The starting design was a 121-residue nanobody (VHH) modelled against a bacterial glycine cleavage system H protein. All structures and binding effects described here were inferred by computation, and none was observed experimentally.

Target sequence: MSNPNLKFARTHEWVLSEGETAKVGISDFAVKELTDLVFMQLPGVGSEMKVGEVFGEVESVKAVSDLYGPVSGTVAAVNSELPGNLQWLSDDPFGKGWIAEIKLADRKELEALMSQDEYVKFCESQAH

Starting nanobody: EVQLVESGGGLVQPGGSLRLSCAASGRTSGIIEMGWFRQAPGKGRELVASISSFAGLTYYPDSVEGRFTISRDNAKRMVYLQMNSLRAEDTAVYYCAADRNVGAEPGYDYWGQGTQVTVSS

In silico complex, binder last:
Amino acid sequence: MSNPNLKFARTHEWVLSEGETAKVGISDFAVKELTDLVFMQLPGVGSEMKVGEVFGEVESVKAVSDLYGPVSGTVAAVNSELPGNLQWLSDDPFGKGWIAEIKLADRKELEALMSQDEYVKFCESQAH
Amino acid sequence: EVQLVESGGGLVQPGGSLRLSCAASGRTSGIIEMGWFRQAPGKGRELVASISSFAGLTYYPDSVEGRFTISRDNAKRMVYLQMNSLRAEDTAVYYCAADRNVGAEPGYDYWGQGTQVTVSS
């Protein structure tokens, strides 16, 4: 049974919505694919996240990946401890591994994202 | 808007190599996947390589696996297709395409004009 409030972008960001707000992070699949994480750039509090636009980045020993807004909204809070505790992305990706909390601009954007079941199937279809 | 321009096509003998280039301009921020497609006369377009913005994950169909390599230079806003061990059946117009859709619906909405690759003896 998947959580109906948990949605995923094809770029591997997750969105956990609650009313007019949502938390955003990256999936455990993404963390596994990046391997040894060494750096994360968080968005600024008060900045604007826009669907499909870069809001941050994550770096591993092998690659730098941009983080793309899965939805639009104003960044209300960031997990300021996360860059010093990158293991949380592996250990608790949907809890302690949250990156930003946003005030949603358009809740309809959530409808364009994948459910957890759809996301699992999407990940299984990726050649690796 | 995203604009894509391919180059590098030409005539090559079987077993030869070509490198195609795709220059991207305009609103290139937010492109989540770049792909190379080809279309032989009388056939539909088929994907021959793609590269994800996430971790540089690549995909190749069996028909080109091991012979074609997609790569990207984000600083130059370029995507490349290295084609080795070319065969007559690789003859086609090759298109660069970009996908900016983060949601569940995939969609290459931006296309270049194509570059001809001809493999003949």

Residues are numbered sequentially along each chain, without an antibody numbering scheme.

All three binding loops met the target. In CDR1, I32 lay against target R10 and T11, and binder E33 formed a salt bridge with R10. In CDR2, S53 rested on target Y68, F54 sat among target H12, A30, L34 and S65, and the A55 backbone hydrogen-bonded to S65. In CDR3, D99 also formed a salt bridge with target R10, while N101 and V102 held that residue through backbone hydrogen bonds. Binder A104 paired its backbone with that of target A112 and leaned on target M114.

Each round applied one or more swaps to the parent sequence, meaning the best nanobody up to that point.

## Round 1

S29→F was predicted to bind more weakly than the starting design. The serine, in CDR1, had only grazed target V54. A phenyl ring might have extended that contact, but the variant could not be placed reliably on the target, suggesting that this edge of the interface accommodated bulk poorly.

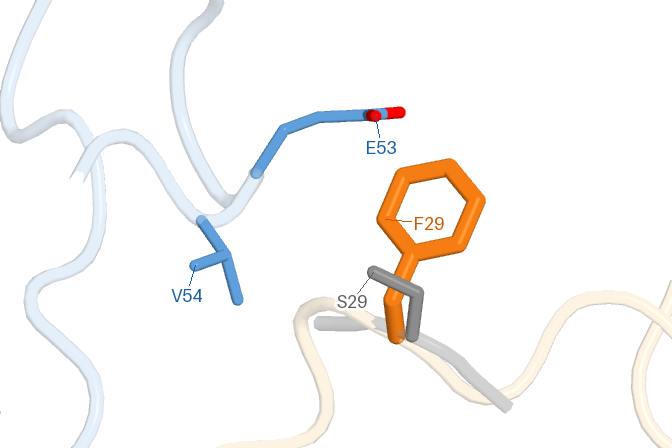
S29→F laid onto the earlier design's pose, with the old side chain in gray, the new one in orange, and target E53 and V54 in blue. Throughout, dashed lines are the polar contacts of just the one model drawn; the text follows the consensus of the predictions, so the two can differ.

## Round 2

With A104→E, predicted affinity decreased. The alanine had sat against target M114 while its backbone bonded to target A112. No dependable binding geometry emerged for the variant, perhaps because a long, charged side chain fitted badly where the two backbones came so close.

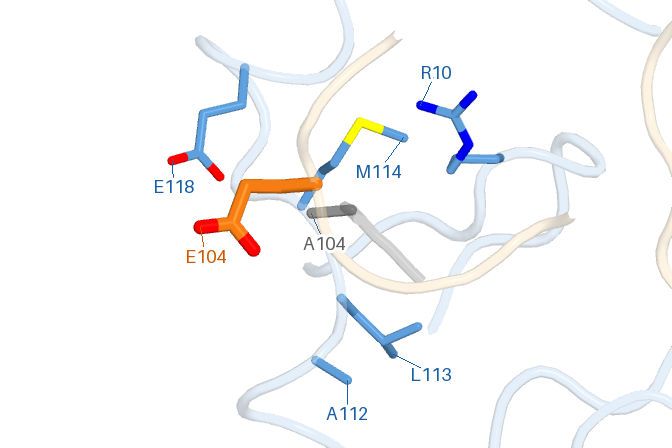
A104→E beside target R10, A112, L113, M114 and E118.

## Round 3

I32→L gave a poorer predicted binder. Isoleucine had packed against target R10 and T11, whereas the leucine variant's position was uncertain. The two side chains share size and hydrophobic character, so the location of the branch probably mattered, either for the fit or for the shape of CDR1.

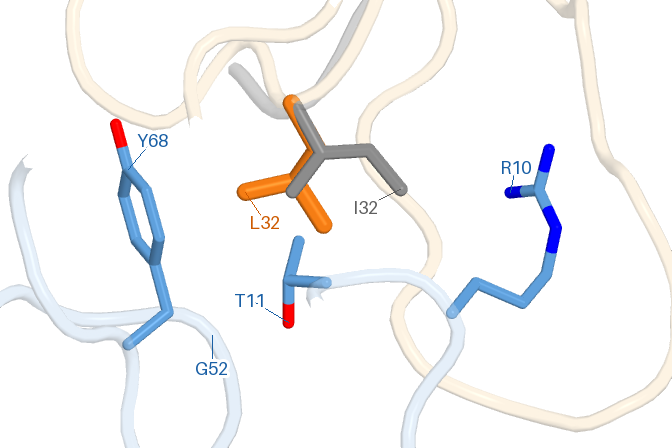
I32→L with target R10, T11, G52 and Y68.

## Round 4

P106→L was predicted to destabilize the complex. The proline had made only slight contact with target R10, yet replacing it left no well-defined binding mode. Proline restricts the backbone, and it may have helped hold CDR3 in the shape needed around R10.

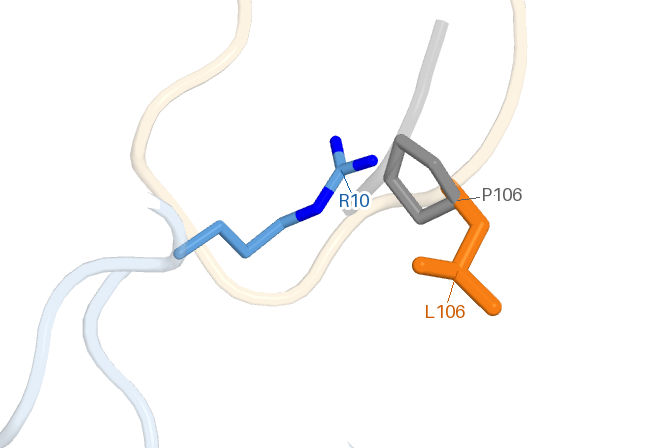
P106→L next to target R10.

## Round 5

S52→A was predicted to bind more tightly, and the variant became the parent sequence. Neither residue at this CDR2 position kept a steady contact with the target, but in CDR3 the G103 backbone gained a hydrogen bond to target R10. The benefit therefore seemed indirect, possibly a small resettling of the loops once the hydroxyl was gone.

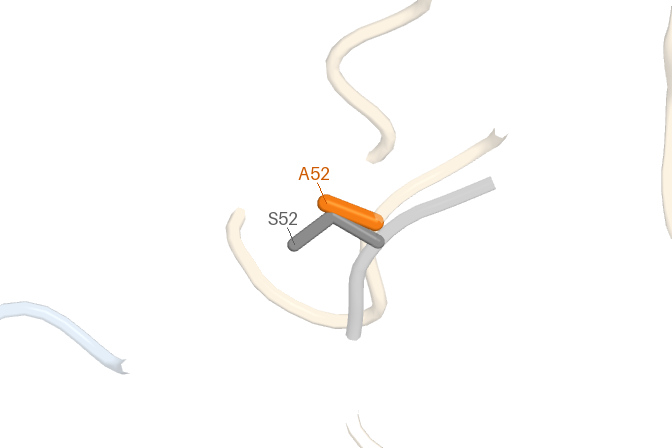
S52→A, with no target residue near enough to be drawn.

## Round 6

For G30→N + F54→Y + N101→D, predicted affinity decreased sharply. Binder G30 had brushed target G52 and Y68, F54 had occupied the patch around target A30 and L34, and the N101 backbone had bonded to target R10. The new complex could not be modelled with confidence. An added hydroxyl in a partly nonpolar patch or an extra charge in CDR3 could have been costly, but the swaps were not separated.

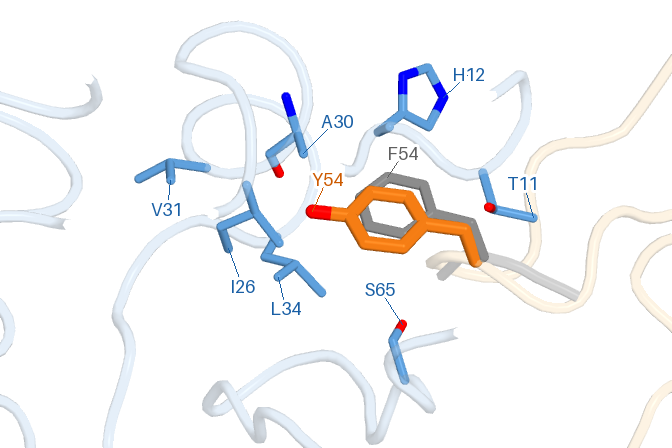
F54→Y among target T11, H12, I26, A30, V31, L34 and S65.

## Round 7

L57→Y + A104→M + P106→Q made a much poorer predicted binder. Binder L57 had lightly touched target F29 and E33, A104 had met target A112 and M114, and P106 had skimmed target R10. With no trustworthy pose to inspect, the cause stayed open, although the result echoed the earlier losses on replacing A104 or P106 alone.

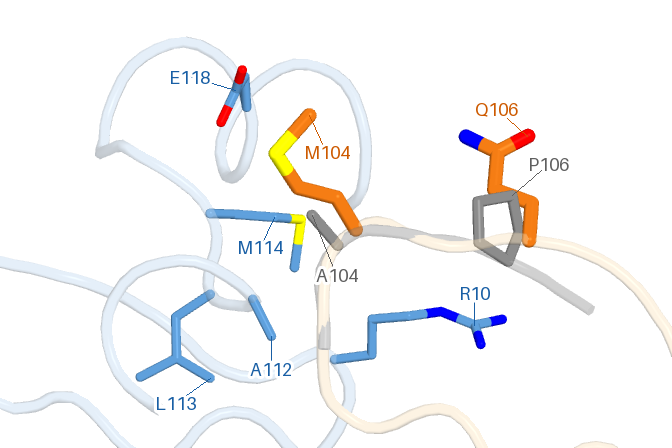
A104→M + P106→Q with target R10, A112, L113, M114 and E118.

## Round 8

N101→E + V102→M + G103→L was predicted to bind more weakly. Each original residue had hydrogen-bonded to target R10 through its backbone, and the variant found no clear seat on the target. Such bonds can survive a side-chain change only if the loop keeps its shape, which these larger residues may have prevented.

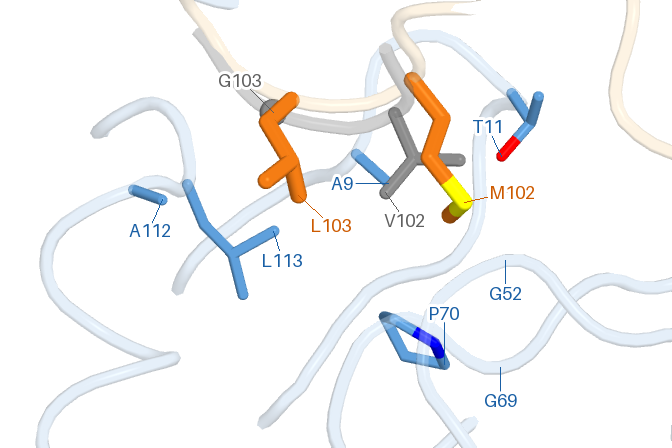
V102→M + G103→L near target A9, T11, G52, G69, P70, A112 and L113.

## Round 9

I32→Q + L57→F + V102→T was predicted to destabilize the complex greatly. In the parent sequence, I32 lay on target T11, L57 just reached target F29 and E33, and V102 paired backbones with target R10. The new contacts could not be established. Making binder positions 32 and 102 more polar was a plausible cost, though no single swap could be blamed.

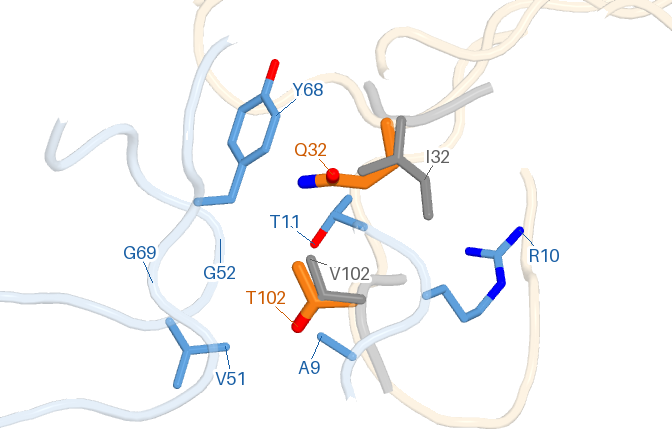
V102→T + I32→Q with target A9, R10, T11, V51, G52, Y68 and G69.

## Round 10

After F54→M, predicted affinity decreased. The ring had nestled against target H12, A30, L34 and S65, and the methionine variant had no convincing placement. Methionine is also hydrophobic but is flexible, so this patch appeared to prefer the flat, rigid shape of phenylalanine.

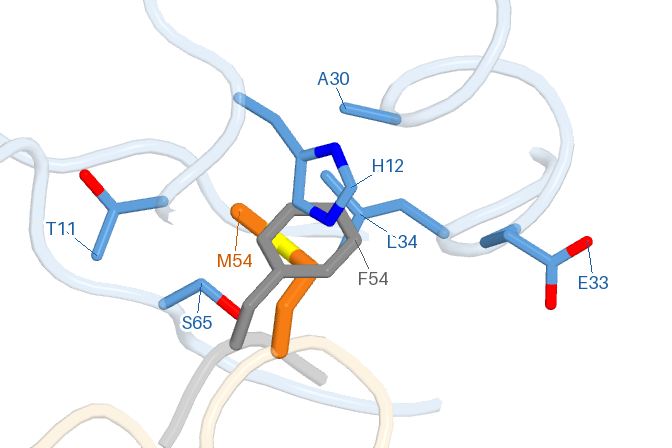
F54→M among target T11, H12, A30, E33, L34 and S65.

## Round 11

G30→N, now on its own, gave a better predicted binder and was carried forward. Where glycine had made glancing contact with target G52 and Y68, asparagine packed against target E53. A modest polar side chain seemed to suit this acidic neighbour. The loss in round 6 therefore probably came from the other swaps or from the combination.

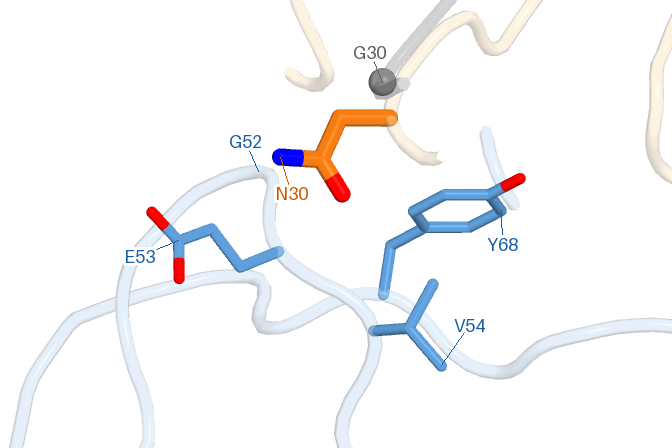
G30→N beside target G52, E53, V54 and Y68.

## Round 12

S29→W + N30→Y + E105→Q was predicted to bind far more weakly. Binder S29 had skirted target V54 and Y68, N30 had rested on target E53, and E105 had scarcely met target R10. The variant's binding mode was unresolved. Adjacent large aromatics may have crowded CDR1, in keeping with round 1, but E105→Q could also have contributed.

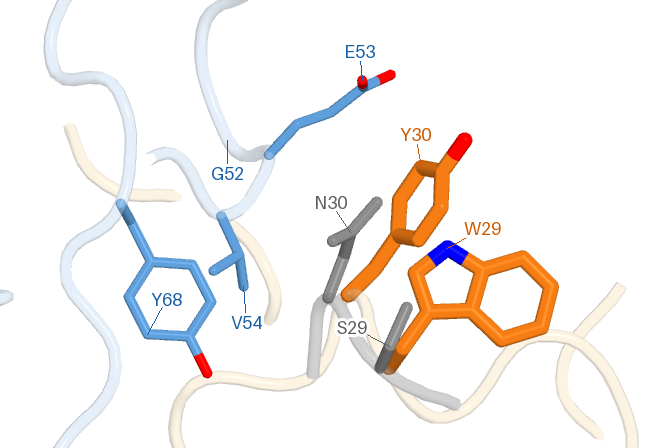
N30→Y + S29→W with target G52, E53, V54 and Y68.

## Round 13

L57→F left predicted affinity essentially unchanged and was not kept. Leucine had by now been packing against target E33, and phenylalanine reached target F29 as well. Meanwhile, binder A55 lost its backbone hydrogen bond to target S65, so the gain and the loss may have cancelled.

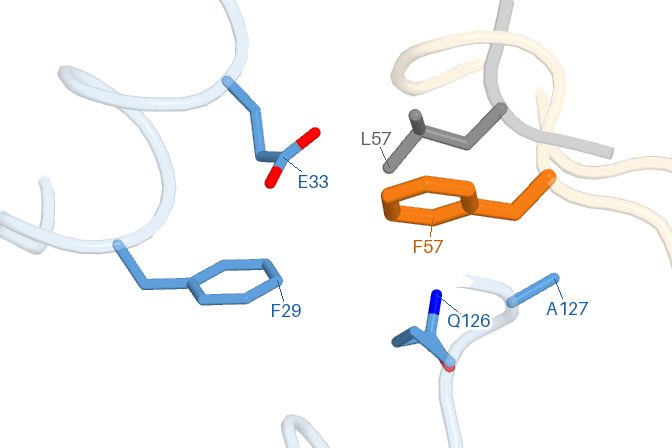
L57→F near target F29, E33, Q126 and A127.

## Round 14

G103→Y produced a poorer predicted binder. Tyrosine lay against target V51, A112 and L113, but glycine's backbone bond to target R10 was gone, as was a hydrogen bond that binder S53 had been making to target Y68. The extra packing apparently did not repay those losses.

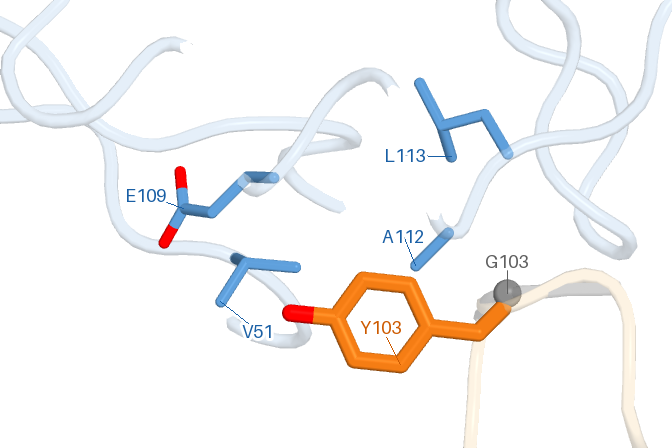
G103→Y with target V51, E109, A112 and L113.

## Round 15

With S53→R + L57→F + E105→K, predicted affinity increased greatly, and all three swaps entered the parent sequence. Like the serine before it, R53 hydrogen-bonded to and packed against target Y68. Binder F57 reached beyond target E33 to F29 and the target's C-terminal Q126, A127 and H128, while neighbouring binder T58 paired backbones with A127. K105, like the glutamate, hardly touched target R10.

Elsewhere, binder S29 gained a backbone bond to target Y68 as binder I31 lost one, and V102 gained packing on target A9. Binder F54 lost its packing and A55 its bond with target S65. Since L57→F alone had been neutral, the other swaps may have helped CDR2 engage the target's tail, but their individual shares were unknown.

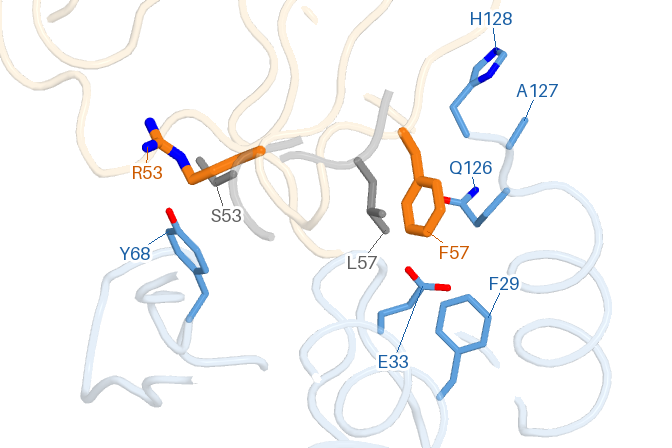
L57→F + S53→R with target F29, E33, Y68, Q126, A127 and H128.

## Round 16

R53→L was predicted to bind much more weakly. Leucine lost the hydrogen bond to target Y68 and kept only a marginal contact with it. Binder S29 also lost its bond to Y68, and F57 came away from target A127 and H128. Arginine offers both a long packing surface and a hydrogen-bonding tip, and it appeared to support the surrounding interface in a way leucine could not.

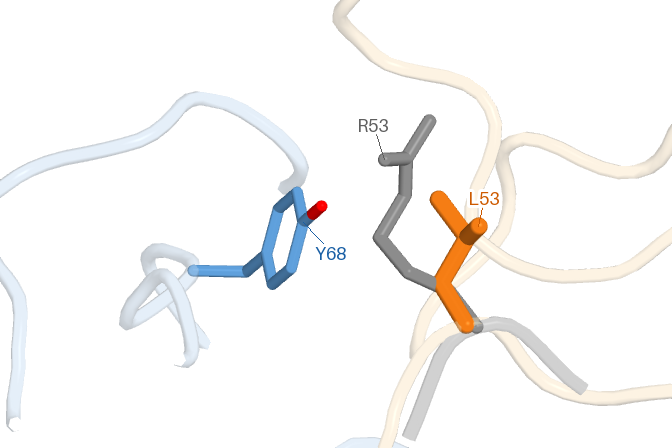
R53→L next to target Y68.

## Round 17

F54→L + D99→N + P106→T was a far poorer predicted binder. The swaps removed the ring lying on target H12, A30, E33 and L34, the charge behind a salt bridge to target R10, and the proline now resting against R10. No reliable complex was obtained, and any of these losses could have mattered.

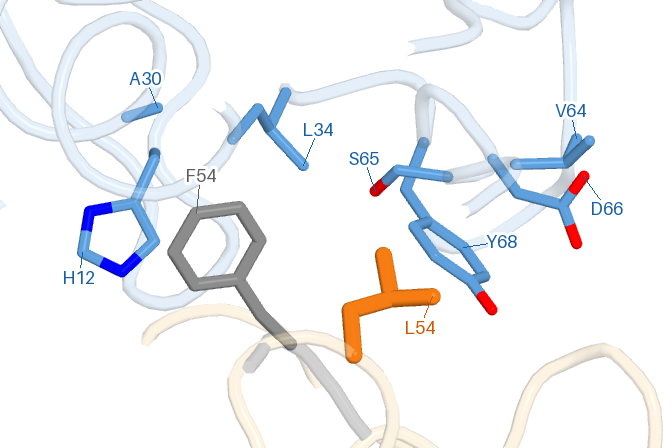
F54→L laid onto the earlier design's pose, with target H12, A30, L34, V64, S65, D66 and Y68.

## Round 18

R100→E + G107→D + D109→A was predicted to stabilize the complex and was kept. Binder R100 had lacked a steady contact, and E100 only brushed target G52. D107 lost glycine's faint contact with target R10, while binder position 109 had no lasting contact before or after. The contacts did not explain the gain, though a more negative CDR3 may have suited the positive charge of R10.

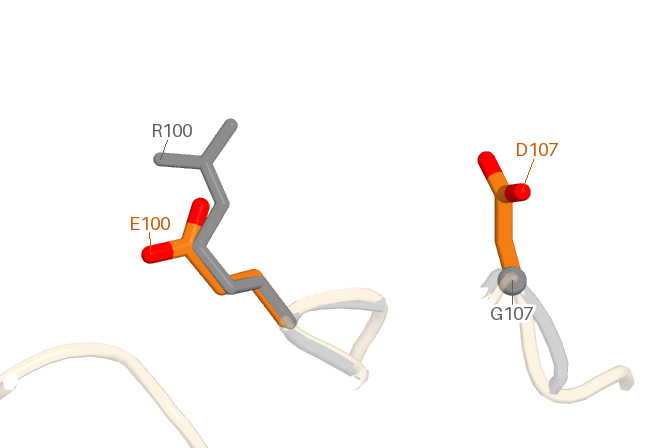
G107→D + R100→E, with no target residue close enough to appear.

## The final design

The round 18 variant was the best overall and was predicted to bind far more tightly than the start. It carried G30→N + S52→A + S53→R + L57→F + R100→E + E105→K + G107→D + D109→A, and its interface was modelled with confidence.

Final nanobody: EVQLVESGGGLVQPGGSLRLSCAASGRTSNIIEMGWFRQAPGKGRELVASIARFAGFTYYPDSVEGRFTISRDNAKRMVYLQMNSLRAEDTAVYYCAADENVGAKPDYAYWGQGTQVTVSS

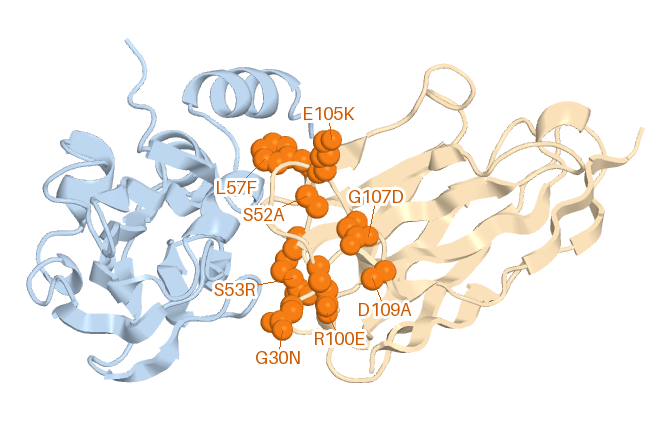
The whole final complex, with the target in pale blue, the binder in pale orange, and side chains that differ from the start as orange spheres.

The predictions favored a binder built around target R10, with acidic side chains at binder positions 33 and 99 and backbone hydrogen bonds from N101, V102 and G103. Nearby, they favored keeping glycine at 103, a small alanine at 104 beside target A112, proline at 106, and isoleucine at 32 against target T11 and Y68.

In CDR2, they favored arginine at 53 on target Y68 and phenylalanine at 54 against target H12, A30, E33 and L34. Phenylalanine at 57, reaching target F29 and the C-terminal tail, was favored only in combination with R53 and K105. Asparagine at binder position 30 helped beside target E53, while alanine at 52 and the grouped swaps at 100, 107 and 109 seemed to help indirectly.

The predictions argued against bulky aromatics at binder positions 29 and 103, glutamate at 104, and assuming that one hydrophobic residue could stand in for another at 32 or 54. Added packing brought no predicted gain where hydrogen bonds to the target were lost and none took their place.